# Designing a Minibinder Against Tdi1: Sequence Changes and Their Predicted Effects

Target, the T6SS immunity protein Tdi1 C-terminal domain-containing protein from Cupriavidus: MSELNLEFSLSQNKSATDLGFPAGNRVGQIVLSVLDSGKSYVILDVEWNLDELVGWFKDNKSHMEKESLPTFVQWCGSIHRSIETTYENFDAYLDEQLDELFEYRRRHEICFGMRGVKIPAIYIGIGELGSEVSGERNGVRFCYAVDLKAFLGRLAN

Starting binder, a 78-residue minibinder: MKSARKLYYLVLDAFRDFLADVIQNYPPEERKEIMENGEVIYASFIVAEAKKTGVEFTAEDYEKYLDELQELTNEYLR

Predicted starting complex, target first:
């Protein structure tokens, strides 16, 4: 099991109020990484409002720890790949099923925690092999088994 | 097989990217004004994707998706 880590560096160039956030919010460089077998792999490196992202994690903590993919979604090795495959074949699904999948994405896809950031989809949740983070960076797919309870517990502080 | 609802989901990620650009490039007071006149923007996303996929949609479908995109916009620009 790998370790999911979040690191933050306060921006020298942008303030929260410049982006329309309350003055107490922390805007800066957010780096999400996975420590796997002694090596650190960056999966996200963006500039945004840390407090918004942390708030989104807190609001969705229970779902990230407990909610599985909608049952109609066929497992393809990761949450990310399973969702990607569903959209590649979406003519095979009912509109109601796709609505259910979209609501899952709102709770598990990290870009919904960062409104002003354009990134490929990254998911955090419970897959068939346990807690994972999966997505794509620079055209390369990834999936790491991670201790989500430990990660989300650290953010609660 | 192809539905107007599926067309909506095909454009959704591109529209979120557009909202991210609005947030990054405009101060808060300008964002809502840009998006209040955004029916052409919503329509251009849907029409472009409909041409690519061959999906037909009704005026009623169009009105529903415009409302849903406006709700997403309000959530993002809150």
């Amino acid at each position: 099991m790998s370790e999911l880590n979040l690191e933050f560096s306060l921006s020298q160039n942008k303030s929260a109020t410049d982006l329309g956030f309350p003055a107490g919010n922390r805007v800066g460089q957010i780096v999400l990484s996975v420590l796997d077998s002694g090596k650190s792999y960056v999966i996200l490196d963006v500039e945004w409002n840390l407090d918004e992202l942390v708030g989104w994690f807190k609001d969705n903590k229970s779902h990230m720890e407990k909610e599985s993919l909608p049952t109609f979604v066929q497992w393809c090795g990761s949450i990310h790949r399973s969702i990607e495959t569903t959209y590649e074949n979406f003519d095979a699904y009912l509109d109601e099923q796709l609505d259910e999948l979209f609501e899952y994405r709102r709770r598990h896809e990290i870009c919904f925690g960062m409104r002003g950031v354009k990134i490929p989809a990254i998911y955090i949740g419970i897959g068939e092999l346990g807690s994972e983070v999966s997505g794509e960076r620079n055209g390369v797919r990834f999936c790491y088994a991670v201790d989500l309870k430990a990660f989300l517990g650290r953010l609660a502080n | 097989m192809k539905s107007a609802r599926k067309l909506y989901y095909l454009v959704l990620d591109a529209f979120r990217d557009f909202l991210a650009d609005v947030i990054q490039n405009y101060p808060p007071e300008e964002r809502k004004e840009i998006m209040e006149n955004g029916e052409v923007i919503y329509a251009s996303f849907i029409v472009a994707e409909a041409k690519k996929t061959g999906v037909e949609f009704t005026a009623e479908d169009y009105e529903k998706y415009l409302d849903e995109l406006q709700e997403l916009t309000n959530e993002y620009l809150r």

Every structure, gain, loss and neutral result described here is a computational estimate, not a measurement.

## Trial 1: A4V, L10S and T53S

The first candidate made three changes to the starting binder: A4V and L10S in helix 1, and T53S in helix 2. It was predicted to bind much more tightly than the start, so all three changes were carried forward and it became the running best.

Only position 10 had been in contact with the target. L10 packed against the target's F90, whereas S10 only grazed it. Positions 4 and 53 had no steady target contact before or after. Elsewhere, the backbone of the binder's R78 gained a hydrogen bond to the target's R115. These contacts do not explain so large a gain, and the three changes were not tested separately.

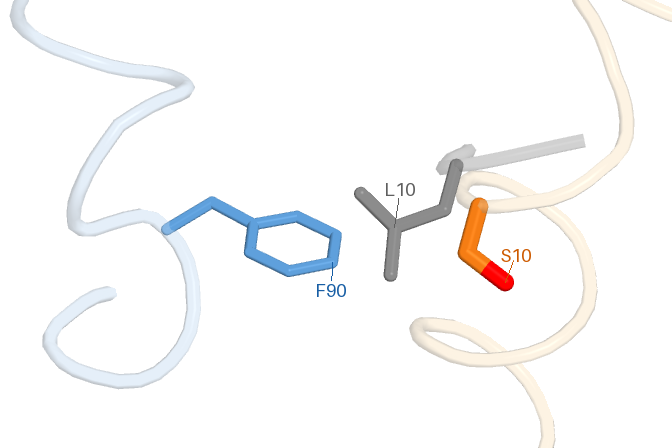
Close-up of L10S beside the target's F90, with the old side chain in gray, the new one in orange and the target's residues in blue. Throughout, dashed lines are the polar contacts of just the one model drawn; the text counts only contacts that most of the models share.

## Trial 2: R5N and E75Y

This candidate changed R5 in helix 1 to asparagine and E75 in helix 3 to tyrosine. Together the changes were predicted to be strongly damaging, and the running best stayed as it was.

R5 had packed on the target's D95 and D99 and formed a salt bridge with D99. N5 hydrogen-bonded to D95 instead and packed on F90 and L98. At the other end of the binder, E75 had paired with the target's R106, and its backbone had hydrogen-bonded to R115. Y75 packed on F112 and R115, and its side chain hydrogen-bonded to the backbone of F112. A likely reason for the loss is that two charged residues, each paired with an opposite charge, gave way to uncharged ones.

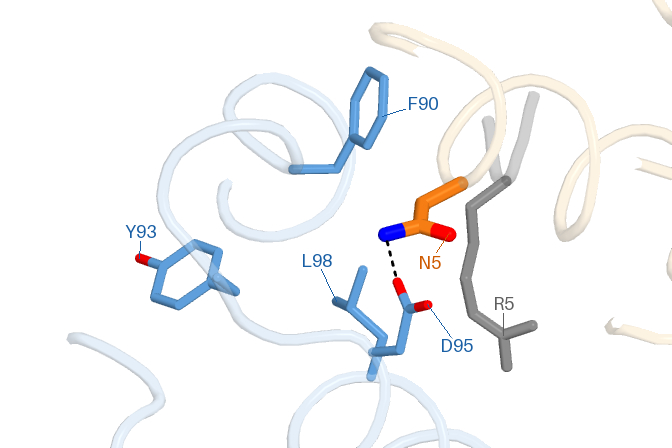
Close-up of R5N with the target's F90, Y93, D95 and L98, the old binder laid onto the new pose.

## Trial 3: D21E and Y42Q

Here D21 in helix 1 became glutamate and Y42 in helix 2 became glutamine. Predicted affinity was much lower than that of the running best, which was kept.

D21 had packed on the target's K118 and formed a salt bridge with it. E21 carries the same charge but made no steady target contact. Position 42 touched nothing on the target in either version. The binder's K6 also lost its salt bridge with D95 and its hydrogen bond to the backbone of Y93. The extra length of glutamate may suit this spot poorly, though Y42Q came with it and cannot be ruled out as a contributor.

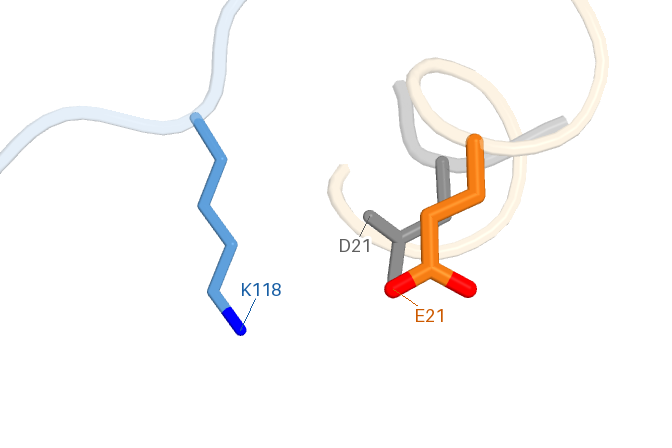
Close-up of D21E beside the target's K118.

## Trial 4: S3Y and Q24M

The next candidate placed tyrosine at position 3, in the loop before helix 1, and methionine at position 24 in helix 1. The pair was predicted to weaken binding greatly, so neither change was kept.

S3 had hydrogen-bonded to the target's D95, while Y3 made only slight contact with D91. Q24 had packed on G116 and hydrogen-bonded to its backbone. M24 still packed on G116 and added W48, but the hydrogen bond was gone. Methionine's nonpolar side chain is a poor substitute for glutamine's polar one, which probably contributed.

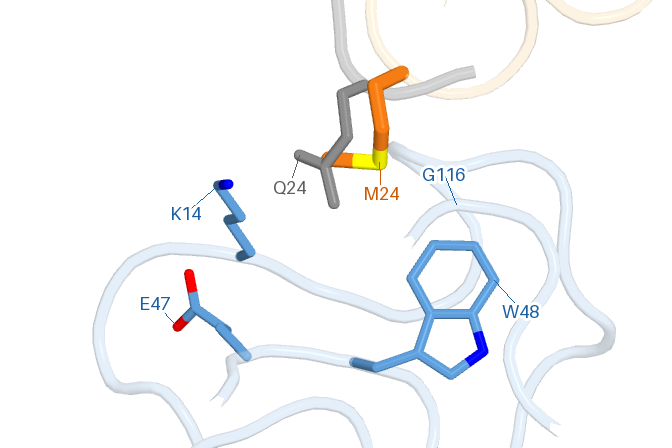
Close-up of Q24M with the target's K14, E47, W48 and G116.

## Trial 5: S10F and R31L

Phenylalanine replaced S10 in helix 1, and leucine replaced R31 in helix 2. This candidate was predicted to bind far more weakly than the running best, which remained in place.

S10 had only grazed the target's F90, and the side chain of R31 had hydrogen-bonded to the backbone of L19. The model gave no reliable placement for the changed binder, so its new contacts cannot be read. Leucine has no polar group with which to replace arginine's hydrogen bond, a plausible part of the loss.

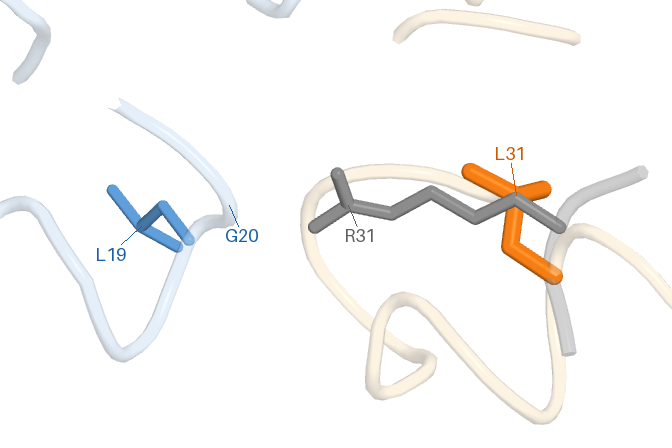
Close-up of R31L with the target's L19 and G20.

## Trial 6: L12F and Q24S

Both changes lay in helix 1: L12 to phenylalanine and Q24 to serine. The combination was predicted to be highly damaging, and the running best was unchanged.

L12 had packed on the target's F102. F12 kept that contact and added F112, so this site gained contact. At position 24, the hydrogen bond to the backbone of G116 disappeared, and S24 hardly reached that residue. Serine is much shorter than glutamine, which may explain the lost reach. K6 also lost its salt bridge with D95.

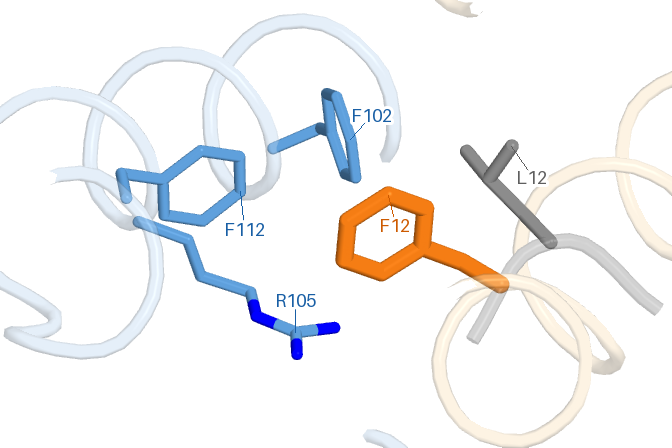
Close-up of L12F with the target's F102, R105 and F112.

## Trial 7: R16K, R31I and Y76R

This candidate changed R16 in helix 1 to lysine, R31 in helix 2 to isoleucine, and Y76 in helix 3 to arginine. Predicted affinity fell sharply, and none of the three was adopted.

R16 had paired with the target's E109 and packed on F112, despite sitting near the like-charged R105. K16 lost the E109 salt bridge, but packed on F112 and I119 and hydrogen-bonded to the backbone of F112. I31 made no steady contact, so the bond to the backbone of L19 was lost. Y76 had packed on R115, to which its backbone also hydrogen-bonded. R76 instead formed salt bridges with D99 and E103 and packed on F102. The new charge pairs evidently did not make up for what was lost, but the three effects cannot be separated.

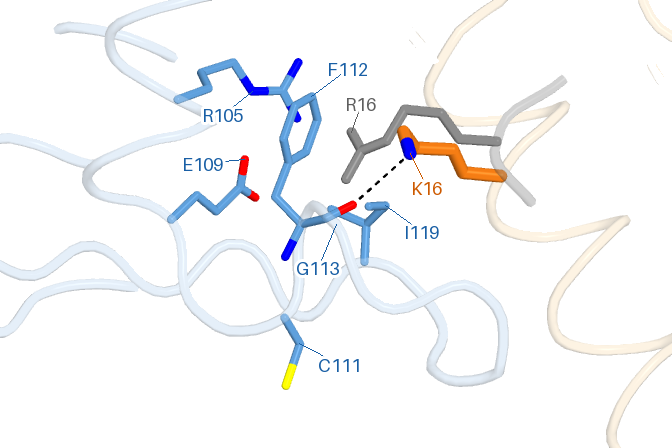
Close-up of R16K with the target's R105, E109, C111, F112, G113 and I119.

## Trial 8: K2L and S3T

Two neighboring changes in the loop before helix 1 were made: K2 to leucine and S3 to threonine. The candidate was predicted to bind more tightly than the running best, a plain gain. Both changes were carried forward, making this the new running best.

K2 had hardly touched the target's D91, whereas L2 packed on F90. T3 kept the hydrogen bond that S3 made to D95 and packed on that residue as well. S10 now packed on F90, and D17 packed on I119 and hydrogen-bonded to its backbone. A greasy leucine beside an aromatic ring is a sensible match, although the two changes were not separated.

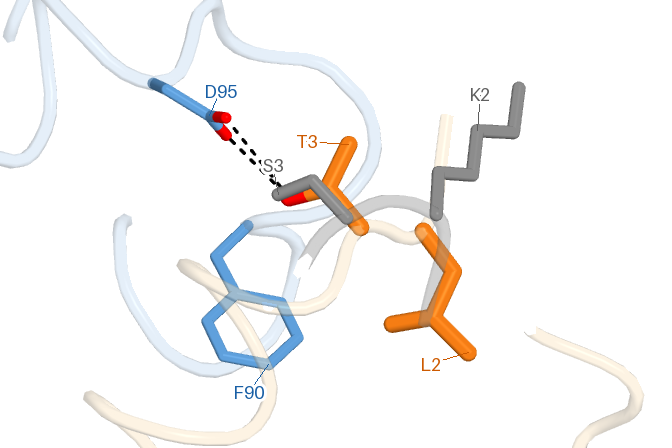
Close-up of S3T and K2L with the target's F90 and D95.

## Trial 9: R5M and K6L

Starting from the new running best, this candidate changed neighboring helix 1 residues, R5 to methionine and K6 to leucine. It was predicted to bind far more weakly, and the running best was retained.

R5 had paired with the target's D99 and packed on D95 and D99. K6 had formed a salt bridge with D95, hydrogen-bonded to the backbone of Y93, and packed on F90, D91 and L98. No dependable pose was predicted for the variant. Removing two positive charges that face acidic residues is a likely cause.

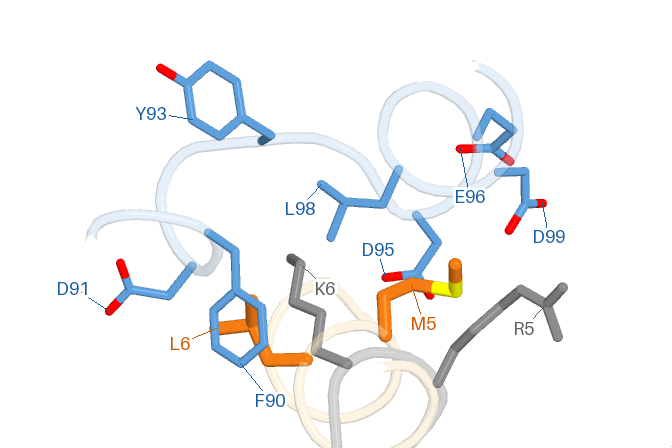
Close-up of K6L and R5M with the target's F90, D91, Y93, D95, E96, L98 and D99, the variant laid onto the earlier design's pose.

## Trial 10: T3N, S10L and P28N

The three changes here were T3N in the first loop, S10L in helix 1 and P28N in helix 2. As a set they were predicted to be severely damaging, leaving the running best in place.

T3 had hydrogen-bonded to the target's D95 and packed on it; N3 packed on F90 instead. S10 had packed on F90, but L10 made no steady contact. P28 had packed on L19 and G20, while N28 only brushed G20. The backbone hydrogen bond between the binder's M1 and the target's D91 also vanished. Contact thinned at all three sites or shifted away from D95, which fits the result without showing which change mattered most.

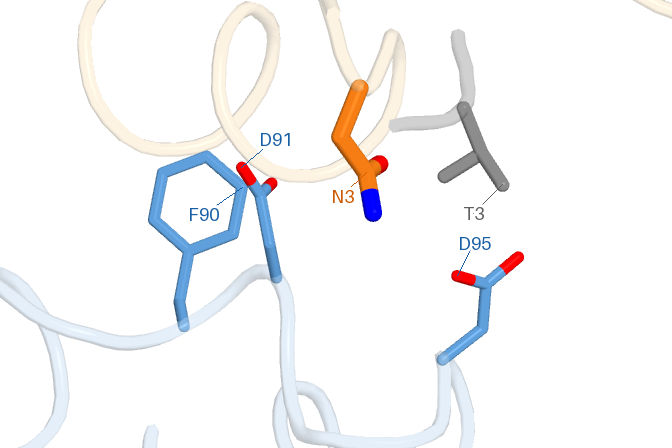
Close-up of T3N with the target's F90, D91 and D95.

## Trial 11: R16N and Y76F

R16 in helix 1 became asparagine, and Y76 in helix 3 became phenylalanine. Binding was predicted to be weaker, a plain loss, so the running best stood.

N16 lost R16's salt bridge with the target's E109 and its packing on F112, and hydrogen-bonded to R115 instead. F76 still packed on R115 and added G116, but the backbone hydrogen bond at position 76 was lost. E75 gained a salt bridge with R115. Uncharged asparagine cannot replace arginine's charge pairing, one probable factor.

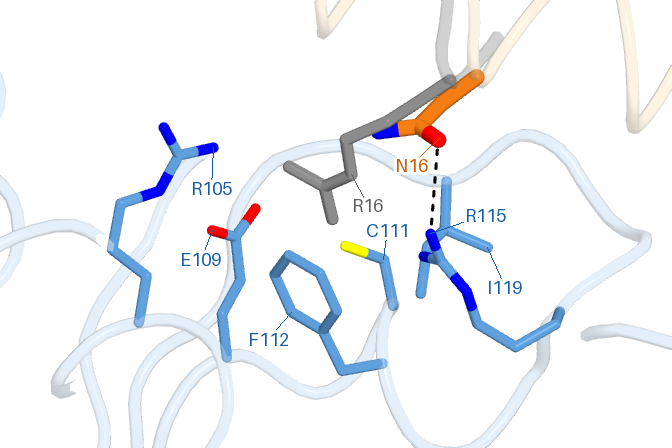
Close-up of R16N with the target's R105, E109, C111, F112, R115 and I119.

## Trial 12: D13W and A20H

This candidate put larger aromatic side chains at two helix 1 positions, replacing D13 with tryptophan and A20 with histidine. It was predicted to have lower affinity, again a plain loss, and neither change was kept.

D13 had formed a salt bridge with the target's R105 and packed on I119. W13 packed on Y87, F102, R105 and F112. A20 had packed on G116, whereas H20 packed on C111, R115, V117 and K118 and hydrogen-bonded to the backbone of M114, R115 and V117. Yet D17 lost its contacts with I119, and S10 no longer packed on F90. More contact at the changed sites did not mean a better prediction; the lost D13 charge pair may be one reason.

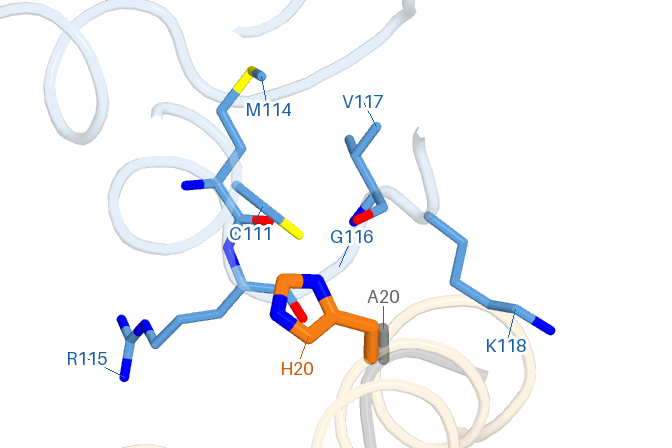
Close-up of A20H with the target's C111, M114, R115, G116, V117 and K118.

## Trial 13: L2T, T3R and R5N

Three changes fell near the start of the binder: L2T and T3R in the loop, and R5N in helix 1. The candidate was predicted to bind much more weakly, and the running best remained.

T2 still packed on the target's F90 and added D91. R3 lost T3's contacts with D95 and only skimmed F90 and D91. N5 hydrogen-bonded to D95 and packed on it, but the salt bridge between R5 and D99 was gone. The loss of that charge pair probably hurt, as it may have in the earlier R5N candidate, though other changes were present both times.

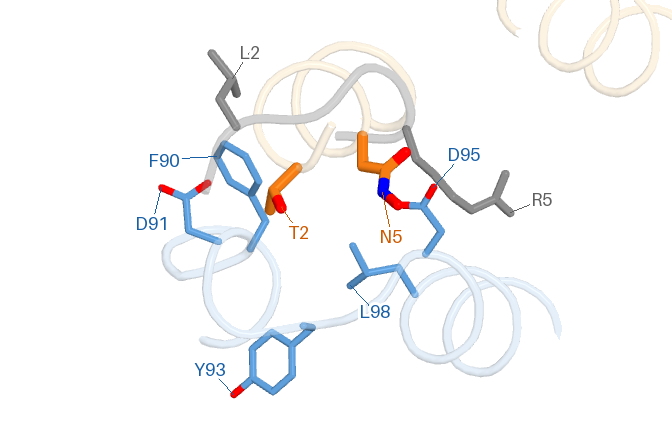
Close-up of R5N and L2T with the target's F90, D91, Y93, D95 and L98, the old binder laid onto the new pose.

## Trial 14: R5Y, L12Q and Q24E

All three changes were in helix 1: R5 to tyrosine, L12 to glutamine and Q24 to glutamate. Together they were predicted to weaken binding greatly, and the running best was kept.

Before the changes, R5 paired with the target's D99, L12 packed on F102, and Q24 hydrogen-bonded to the backbone of G116. The altered binder had no trustworthy pose, so the replacement contacts are unknown. Polar glutamine is a weaker match than leucine for an aromatic neighbor, which may have added to the loss.

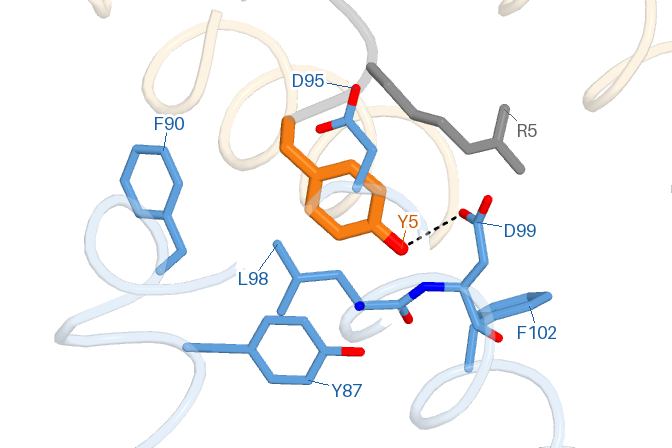
Close-up of R5Y with the target's Y87, F90, D95, L98, D99 and F102.

## Trial 15: T3R, K6I and A20Y

This candidate combined T3R in the first loop with K6I and A20Y in helix 1. Its predicted affinity was far below that of the running best, and no change was adopted.

T3 had hydrogen-bonded to the target's D95, K6 had formed a salt bridge with the same residue, and A20 had packed on G116. Again, the model could not place the variant reliably. Isoleucine cannot supply lysine's positive charge, a likely contributor.

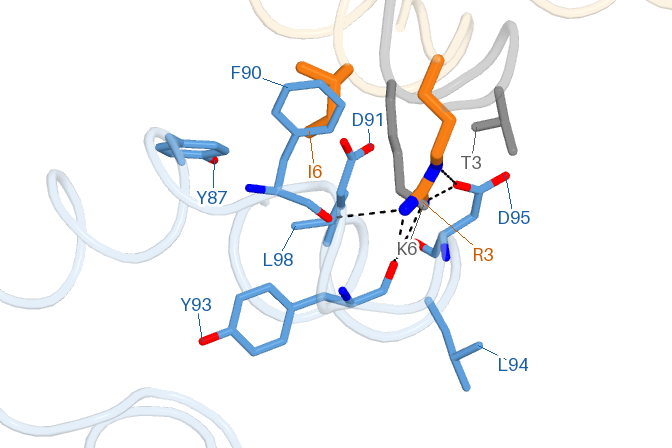
Close-up of K6I and T3R with the target's Y87, F90, D91, Y93, L94, D95 and L98.

## Trial 16: D13Y and A20Q

D13 was changed to tyrosine and A20 to glutamine, both in helix 1. The pair was predicted to be strongly damaging, and the running best did not change.

Y13 hydrogen-bonded to the target's Y87 and packed on Y87, F102 and R105, but D13's salt bridge with R105 was lost. Q20 packed on R115 and G116 and hydrogen-bonded to the backbone of V117. Meanwhile, K6 lost its salt bridge with D95, and S10 stopped packing on F90. As with D13W, an aromatic side chain replaced a charge that had suited R105, a probable part of the loss.

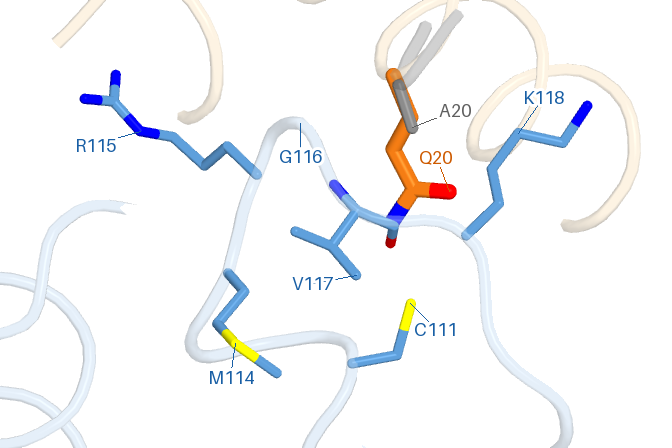
Close-up of A20Q with the target's C111, M114, R115, G116, V117 and K118.

## The overall best

The best design was the candidate from Trial 8. It carries K2L, S3T, A4V, L10S and T53S, and its predicted affinity is far higher than the starting binder's.

Final binder: MLTVRKLYYSVLDAFRDFLADVIQNYPPEERKEIMENGEVIYASFIVAEAKKSGVEFTAEDYEKYLDELQELTNEYLR

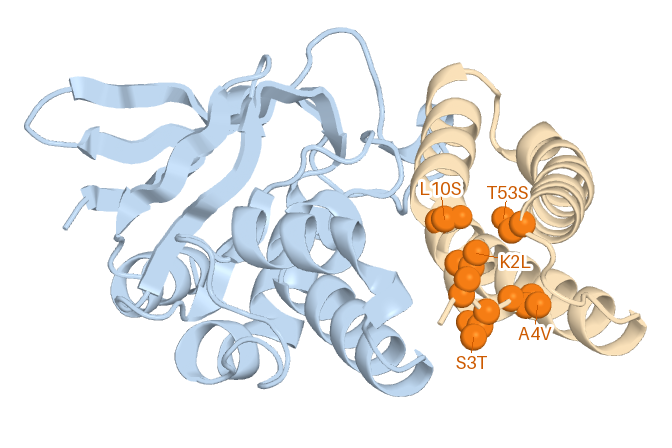
The whole final complex, with the target in pale blue, the binder in pale orange, and the side chains that differ from the start shown as orange spheres.

## What this target wants from a binder

The predictions favor a binder whose charges complement the target's. Positive side chains at 5 and 6 face the acidic D95 and D99; every candidate that replaced either one fared far worse. Negative side chains at 13, 21 and 75 pair with R105, K118 and R106. At 21, even glutamate appeared in a losing pair, so charge alone may not be enough. Arginine at 16 pairs with E109, and neither lysine nor asparagine came with a gain.

Between these charges, modest side chains that fit are favored. Leucine at 2 and 12 packs on F90 and F102. Threonine at 3 both hydrogen-bonds to D95 and packs on it, while tyrosine, asparagine and arginine there all appeared in losing candidates. Serine at 10 belongs to the best design, and phenylalanine and leucine did not improve on it.

Farther along, glutamine at 24 and arginine at 31 hydrogen-bond to the target's backbone, and Y76 packs on R115. Small alanine at 20 sits against G116; larger replacements gained contacts but not predicted affinity.

The things to avoid are trading paired charges for neutral or greasy side chains, and judging a change by its number of new contacts. Because every candidate combined changes, these remain lessons about positions seen in company, not proven effects of single residues.